The target is an anti-anti-sigma regulatory factor from Vibrio, possibly a single domain of it. Its binding site is mostly helical, with some loop residues, and mixes nonpolar side chains with polar ones.

Target sequence: MECSLPESLDISTVLDSATQYKQWLANSDLLKIDASRVTRVDAAGIQALTSLFISAKSNQLDIQLIQPTPALLEGINTLGLSNQFDMNNEVGEP

The starting design, a 93-residue minibinder: SIFNFLEFLKFLIESNKDDVEQQLKITEDIIEKAMKDPEIRKKAEKELKELMPLFEEYAKDFSKEDKELGEKLFENFIKLEVIQEVKLAKKKQ

Structure prediction before any mutation:
Amino acid sequence: MECSLPESLDISTVLDSATQYKQWLANSDLLKIDASRVTRVDAAGIQALTSLFISAKSNQLDIQLIQPTPALLEGINTLGLSNQFDMNNEVGEP
Amino acid sequence: SIFNFLEFLKFLIESNKDDVEQQLKITEDIIEKAMKDPEIRKKAEKELKELMPLFEEYAKDFSKEDKELGEKLFENFIKLEVIQEVKLAKKKQ
């Protein structure tokens, strides 16, 4: 299933994101969440993304954050939420 | 807008209350550690006083259970926004 995050994860998009996350949870046993387009985040967007990961784990679904951007990583790390996200940076990158 | 976030909180509570409880546990630990910084604590206290009435008006038709969960979620959201704001500001100093 294609699970691509939008450019903005913030208070303006948080409700649309939550609706989409619910659909992703209903339709897959494995969630590879493509974060490569994320350029703008705030705490609301990160909270919504955290809720996706919590729900996936409580439903015993595998979930990974794929190709997280510097903007997203900075937001996650600033809020101390890095432990909540299983991340995959491709092997072989310098 | 803050109203868009209030709709998001309602959506979460209606979806799965056990997941909401888990999110609260995760964020409470983070917030507790960060609130040891008096700058974060003071600003969060101010923001909560200013913004909590918005939640109370929005949630006046909620059940008791939903109101308790929503209040905690909204408080944690405000505190996390303050944490992010203060920490980013310190990186520029």
């Amino acid at each position: 299933m294609e699970c691509s995050l939008p450019e903005s994860l913030d208070i303006s998009t948080v409700l649309d994101s939550a609706t989409q996350y619910k659909q992703w949870l209903a339709n897959s046993d494995l969630l590879k969440i493509d974060a490569s387009r994320v350029t703008r985040v705030d705490a609301a967007g990160i909270q919504a993304l955290t809720s996706l990961f919590i729900s996936a784990k409580s439903n015993q679904l595998d979930i990974q954050l794929i190709q997280p951007t510097p903007a997203l990583l900075e937001g996650i790390n600033t809020l101390g939420l890095s432990n909540q996200f299983d991340m995959n940076n491709e092997v072989g990158e310098p | 807008s803050i109203f868009n976030f209030l709709e998001f909180l309602k959506f979460l509570i209606e979806s799965n209350k056990d997941d909401v409880e888990q999110q609260l546990k995760i964020t409470e630990d983070i917030i507790e550690k960060a609130m040891k910084d008096p700058e974060i604590r003071k600003k969060a206290e101010k923001e909560l006083k200013e913004l909590m009435p918005l939640f109370e008006e929005y949630a006046k038709d909620f059940s008791k259970e939903d109101k308790e969960l929503g209040e905690k979620l909204f408080e944690n959201f405000i505190k996390l926004e303050v944490i992010q704001e203060v920490k980013l500001a310190k990186k520029k100093q």

Binder helix 1 lies along the target from I11 to K22, helix 2 crosses S51 and I54, and helix 4 meets A43, A44, Q47, T78 and L79. Nothing here is measured experimentally; all structures and binding effects are computed predictions. Each candidate is made from, and compared with, the parent sequence, meaning the best design so far.

Binder L12 rests against target S51. Is L12A predicted to strengthen or weaken the complex?

It does neither, so the parent sequence stays. Alanine makes no steady target contact, while binder Q23 gains a hydrogen bond to S51. The leucine's contact appears dispensable.

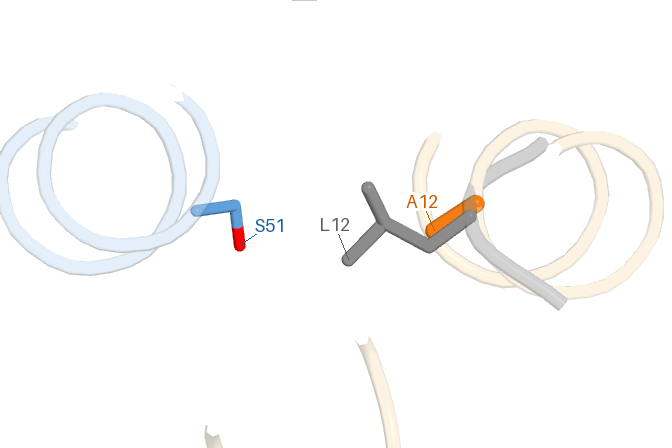
L12A beside target S51, with the old side chain gray, the new one orange and target residues blue. Dashes in these pictures mark polar contacts in a single prediction; only those that persist from model to model count as bonds in the text.

Binder Q22, in helix 2, lies against target I54. Which word fits the Q22R candidate's predicted binding: stronger or weaker?

Neither; it is about equal, and the substitution is not kept. Arginine also lies against I54, and its positive charge finds no evident partner.

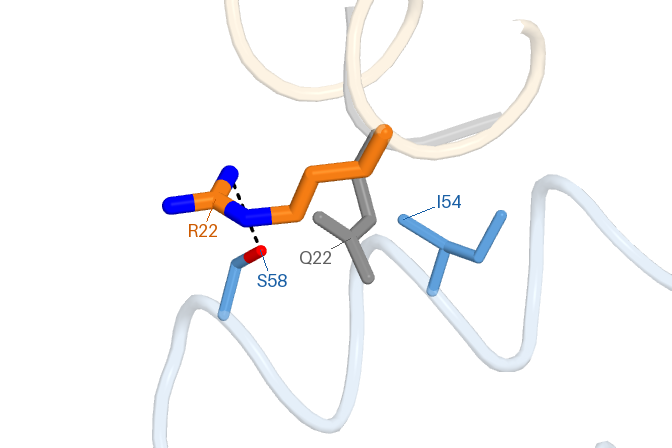
Q22R with target I54 and S58.

Binder D19 touches target I54 and S55 and hydrogen-bonds to S55 and S58, while D29 has no steady target contact. Binder E81 sits near the like-charged target D42, touches A43 and bonds to the A44 backbone. How do D19V, D29E and E81Q together alter the modelled interaction?

They leave it essentially unaltered and are not adopted. Valine keeps the packing without the hydrogen bonds, and glutamine only grazes A43. Relief of charge repulsion may offset the lost bonds.

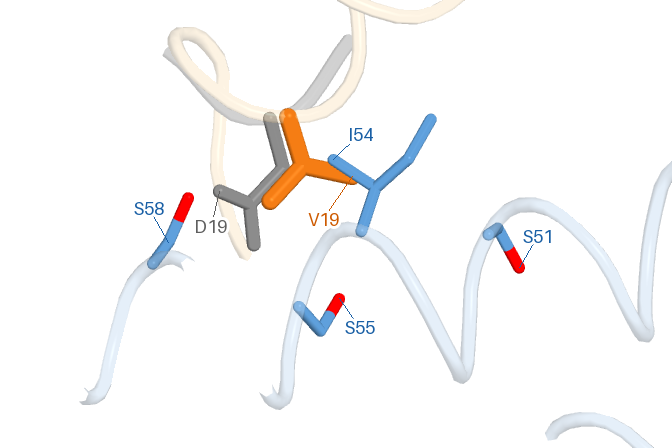
D19V with target S51, I54, S55 and S58.

Binder I2 grazes target I11, I26 meets target I54 and Q84, and I30 meets target L81. Could you say whether I2F, I26S and I30F together are likely to hurt the interaction?

Yes, they are predicted to hurt it and are dropped. Neither F2 nor S26 holds a steady target contact, and F30 shifts to target L79 and G80. Small, polar serine probably leaves nonpolar surface uncovered, though its effect is not isolated.

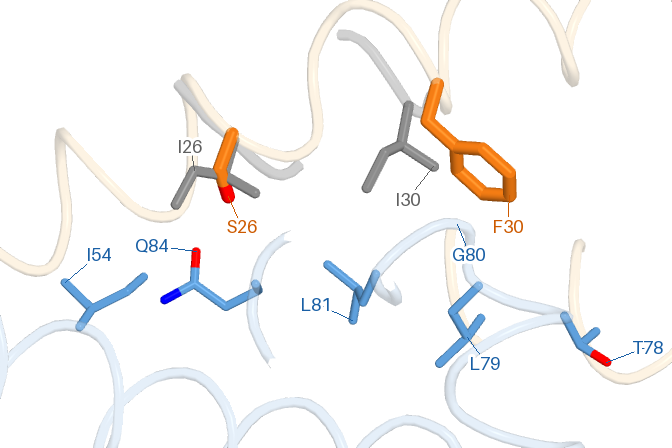
I30F and I26S with target I54, L79, G80, L81 and Q84.

Binder L12 touches target S51, I83 brushes T78 and L79, and K87 leans on T78. Any predicted binding benefit from L12F, I83E and K87R?

None. The set is a liability and is discarded. The new residues keep much the same contacts, and binder Q23 loses its packing against S51. These small differences do not clearly explain the decline.

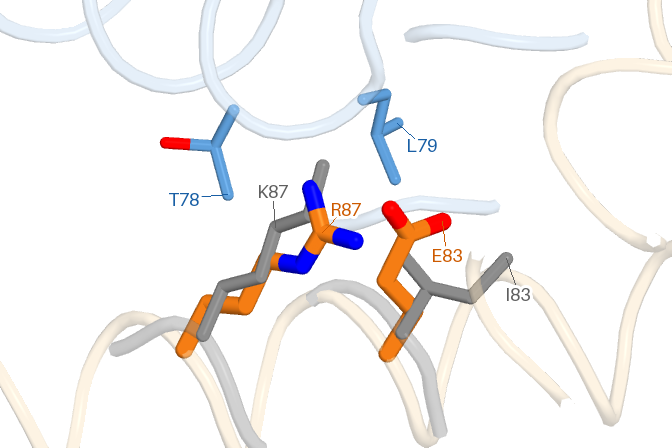
K87R and I83E with target T78 and L79.

Binder F5 covers target I11 and A44, and F8 sits among V14, A18 and A48. Binder Q23 touches target S51 and I54 and bonds to the Q47 backbone. Do F5I, F8G and Q23L strengthen or weaken the modelled complex?

They weaken it greatly, and the parent sequence stands. I5 retains only I11, G8 merely skims target L15, and L23 meets T50 and I54. Glycine removes a large nonpolar side chain and tends to destabilize helices, making it a plausible but unproven cause.

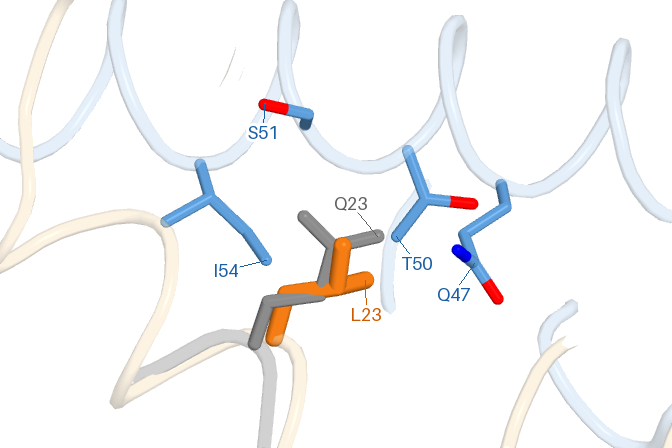
Q23L with target Q47, T50, S51 and I54.

Binder F5 again starts on target I11 and A44, while Q23 and E81 bond to the target backbone at Q47 and A44. With F5T, Q23V and E81W, is predicted binding stronger or weaker?

Weaker, so none is kept. T5 hardly reaches I11, V23 touches target S51 and I54, and W81 lies over I11, D42 and A43. Both backbone bonds disappear, and binder F77 and L80 lose Q47. The tryptophan's new packing apparently cannot repay these losses.

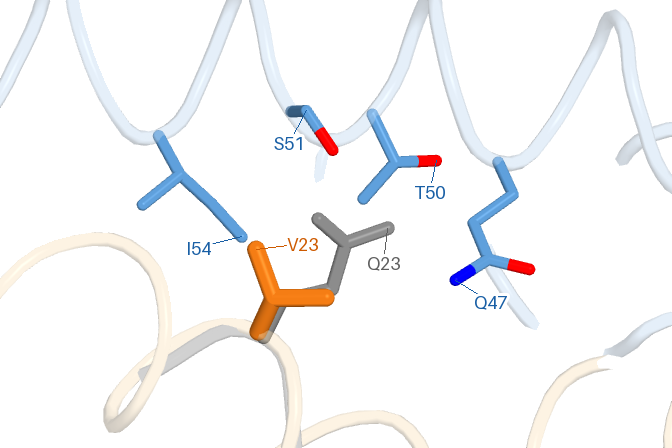
Q23V with target Q47, T50, S51 and I54.

Binder F77, in helix 4, presses against target A44 and Q47. How does F77H alter the computed interaction?

The interaction is enhanced, and this candidate becomes the parent sequence. Histidine keeps the A44 contact and hydrogen-bonds to Q47, while binder I83 settles against target L79. A ring with polar nitrogens probably suits this spot because it can both cover alanine and pair with glutamine.

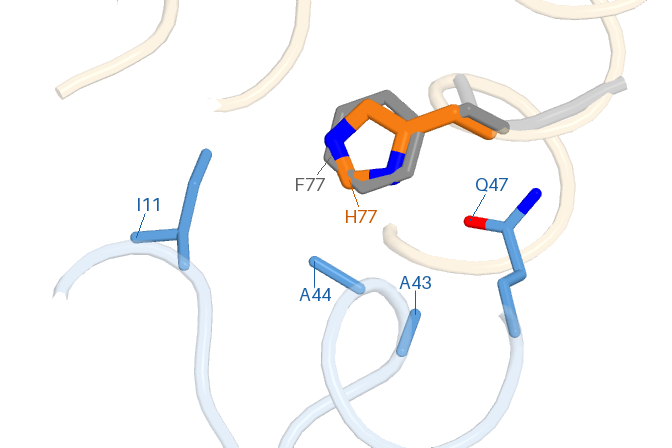
F77H with target I11, A43, A44 and Q47.

Binder S15 only brushes target K22. Binder D19 hydrogen-bonds to target S55 and S58, Q23 bonds to S51 and the Q47 backbone, and both touch I54. Would you expect S15N, D19M and Q23L to hurt the interaction?

No, they are predicted to help, and all three join the parent sequence. N15 touches and hydrogen-bonds to K22, M19 covers S51 and I54, and L23 covers T50 and I54. Binder Q22 now bonds to S58. Nonpolar packing around I54, flanked by polar bonds, may outweigh the bonds given up, but no single substitution can take the credit.

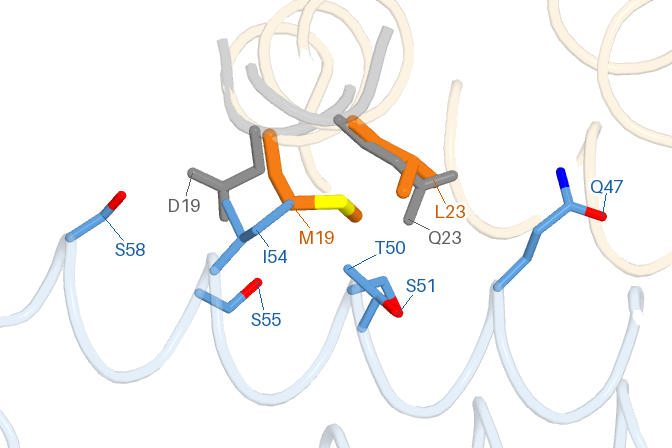
Q23L and D19M with target Q47, T50, S51, I54, S55 and S58.

Binder F8 spans target V14, A18 and A48, I13 has no steady target contact, and I26 meets target I54 and Q84. Any predicted benefit from F8L, I13L and I26V?

None. They are a large liability and are dropped. L8 keeps only V14, V26 keeps only target Q84, and L13 stays off the interface. Binder F5 also loses target A44 and Q47. Thinner packing may contribute, as may an effect of L13 within the binder itself.

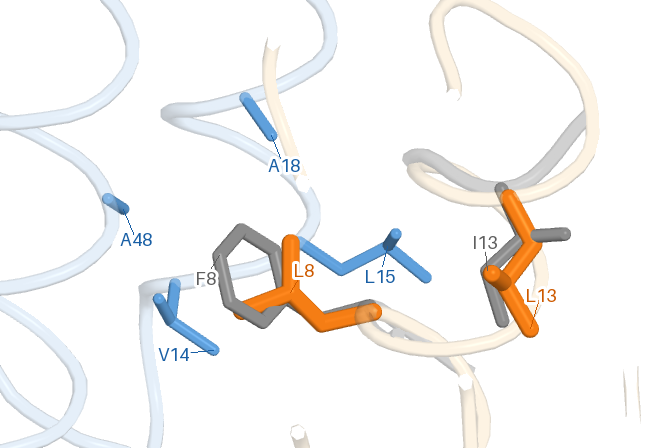
F8L and I13L with target V14, L15, A18 and A48.

Binder M19 covers target S51 and I54, L24 has no steady target contact, and H77 touches A44 and bonds to Q47. Do M19A, L24I and H77F strengthen or weaken the predicted complex?

They weaken it and are not retained. A19 only skims the target, I24 remains out of steady contact, and F77 meets target I11, A43 and A44 without bonding to Q47. Both the reduced packing at position 19 and the missing bond could matter.

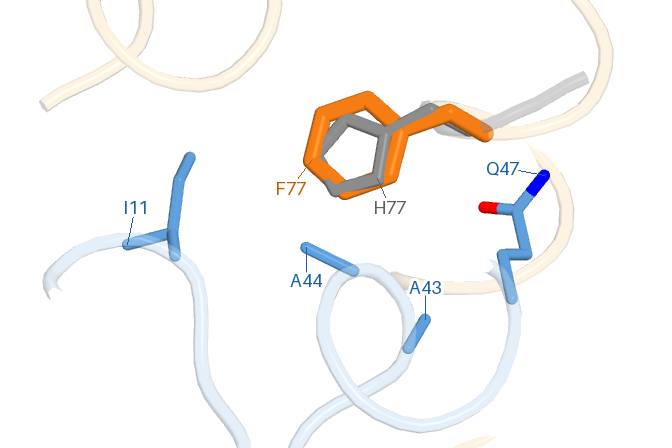
H77F with target I11, A43, A44 and Q47.

Binder L12 now makes only slight contact with target S51. Is the L12Y candidate's expected binding stronger or weaker?

Weaker, so leucine stays. Tyrosine reaches target A18 and S51, but binder F11 loses its packing against T19, and N15 its packing against K22. The bulky ring may disturb its helix 1 neighbours, costing more than its own contacts provide.

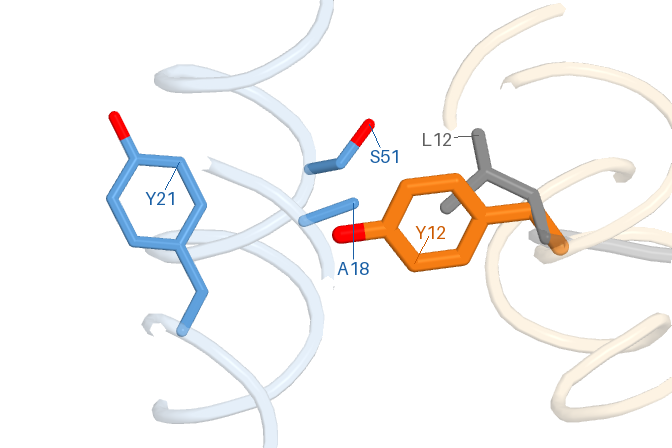
L12Y with target A18, Y21 and S51.

Binder F8 contacts target V14, A18 and A48, and I26 contacts target I54 and Q84. The binder's own Q84 touches target D42 and bonds to the A43 backbone. How do F8L, I26V and Q84L alter the modelled interaction?

They leave it about the same, and the parent sequence is unchanged. L8 and V26 again lose contacts, while L84 lies against target D42, T78 and L79, and binder N76 gains a bond to Q47. Since F8L and I26V fare far worse alongside I13L, either Q84L compensates for them, or I13L is costly, or both.

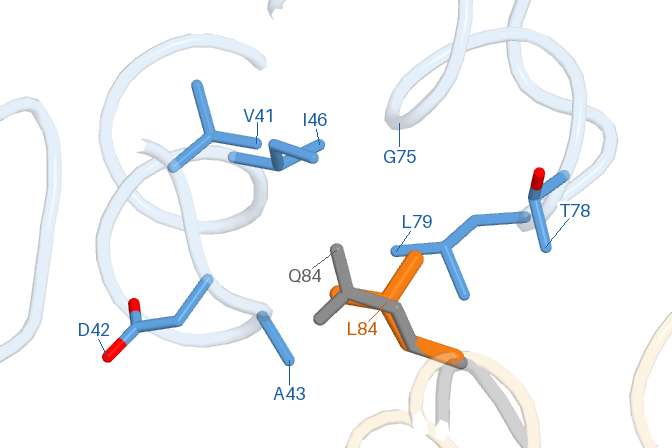
Q84L with target D42, A43, T78 and L79.

Binder H77 rests on target A44 and hydrogen-bonds to Q47. Could you tell whether H77F alone is likely to hurt the interaction?

Yes, it is predicted to hurt, so histidine stays. Phenylalanine touches target I11 and A44 but cannot supply the hydrogen bond, and binder F5 loses Q47 too. This isolated reversal supports the inference that polar pairing with Q47 matters.

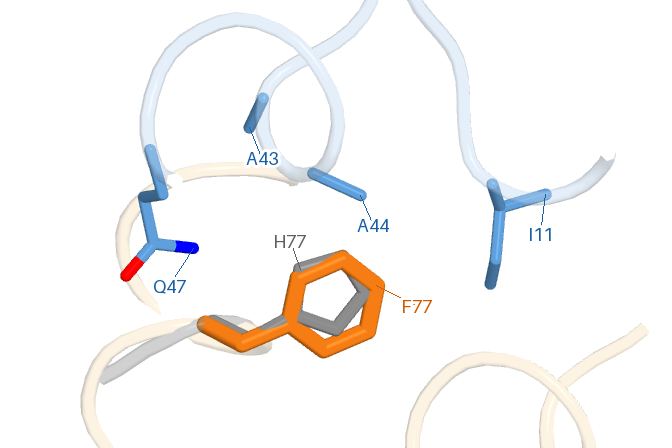
H77F with target I11, A43, A44 and Q47.

Binder N15 bonds to target K22, L80 lies against Q47 and L79, and K87 leans on T78. Any computed binding benefit from N15F, L80V and K87L?

None. The set is a severe liability and is rejected. F15 touches target K22 and L25 without a hydrogen bond. V80 and L87 keep the same partners, but binder I83 loses L79 and binder Q84 loses target D42. The lost bond and a looser helix 4 are possible causes.

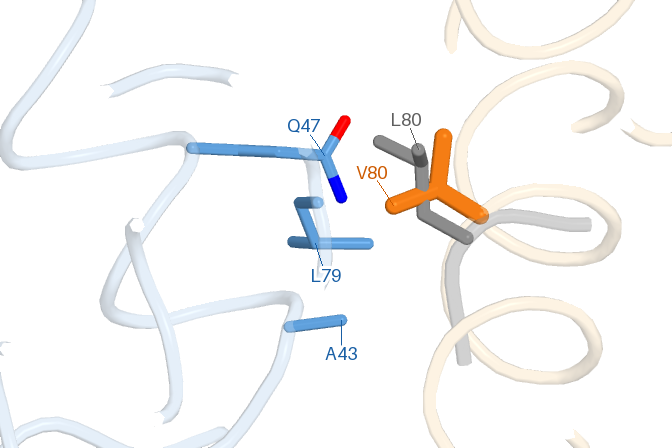
L80V with target A43, Q47 and L79.

Binder L23 sits against target T50 and I54. Does L23Y strengthen or weaken the modelled complex?

It weakens it, so leucine remains. Tyrosine keeps both contacts and adds target Q47, but binder L80 loses Q47 and I83 loses L79. The larger ring may crowd helix 4 away from its partners.

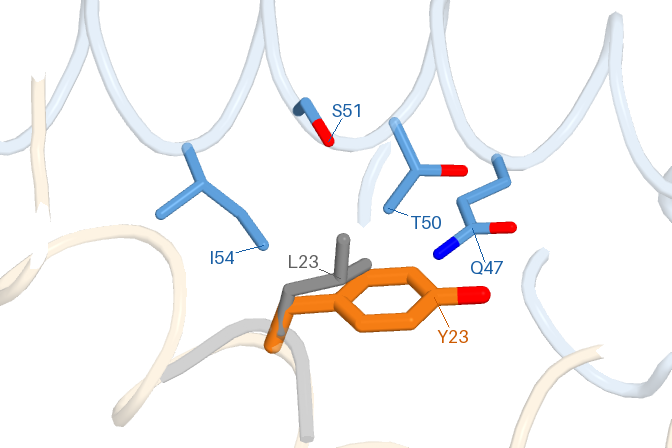
L23Y with target Q47, T50, S51 and I54.

The best design overall carries S15N, D19M, Q23L and F77H. It is predicted to bind far better than the starting design, and its interface is modelled with confidence.

Final sequence: SIFNFLEFLKFLIENNKDMVEQLLKITEDIIEKAMKDPEIRKKAEKELKELMPLFEEYAKDFSKEDKELGEKLFENHIKLEVIQEVKLAKKKQ

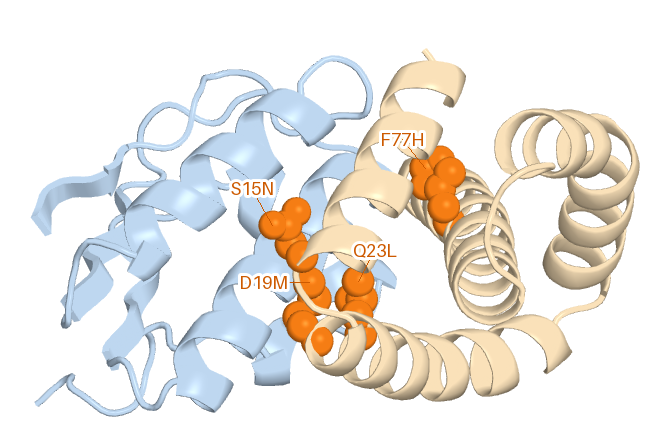
The whole final complex, with the target pale blue, the binder pale orange and side chains that differ from the start as orange spheres.

Against this target, the predictions favor nonpolar packing combined with well-placed hydrogen bonds. On binder helix 1, aromatic F5, F8 and F11 cover the surface around target I11, V14 and A18, while the N4 and N15 amides bond to the target backbone and K22, respectively. On helix 2, nonaromatic, hydrophobic M19, L23 and I26 surround target I54, with Q22 bonding to S58. On helix 4, aliphatic L80 and I83 cover target L79. The best-isolated preference is for histidine at binder position 77, where it can bond to target Q47.

The predictions disfavor phenylalanine at binder position 77 and tyrosine at 12 or 23, where added contacts come with losses elsewhere. Shrinking binder F5, F8, M19, I26 or L80 also looks risky, although that evidence comes only from combined substitutions, and F8L with I26V is tolerated alongside Q84L.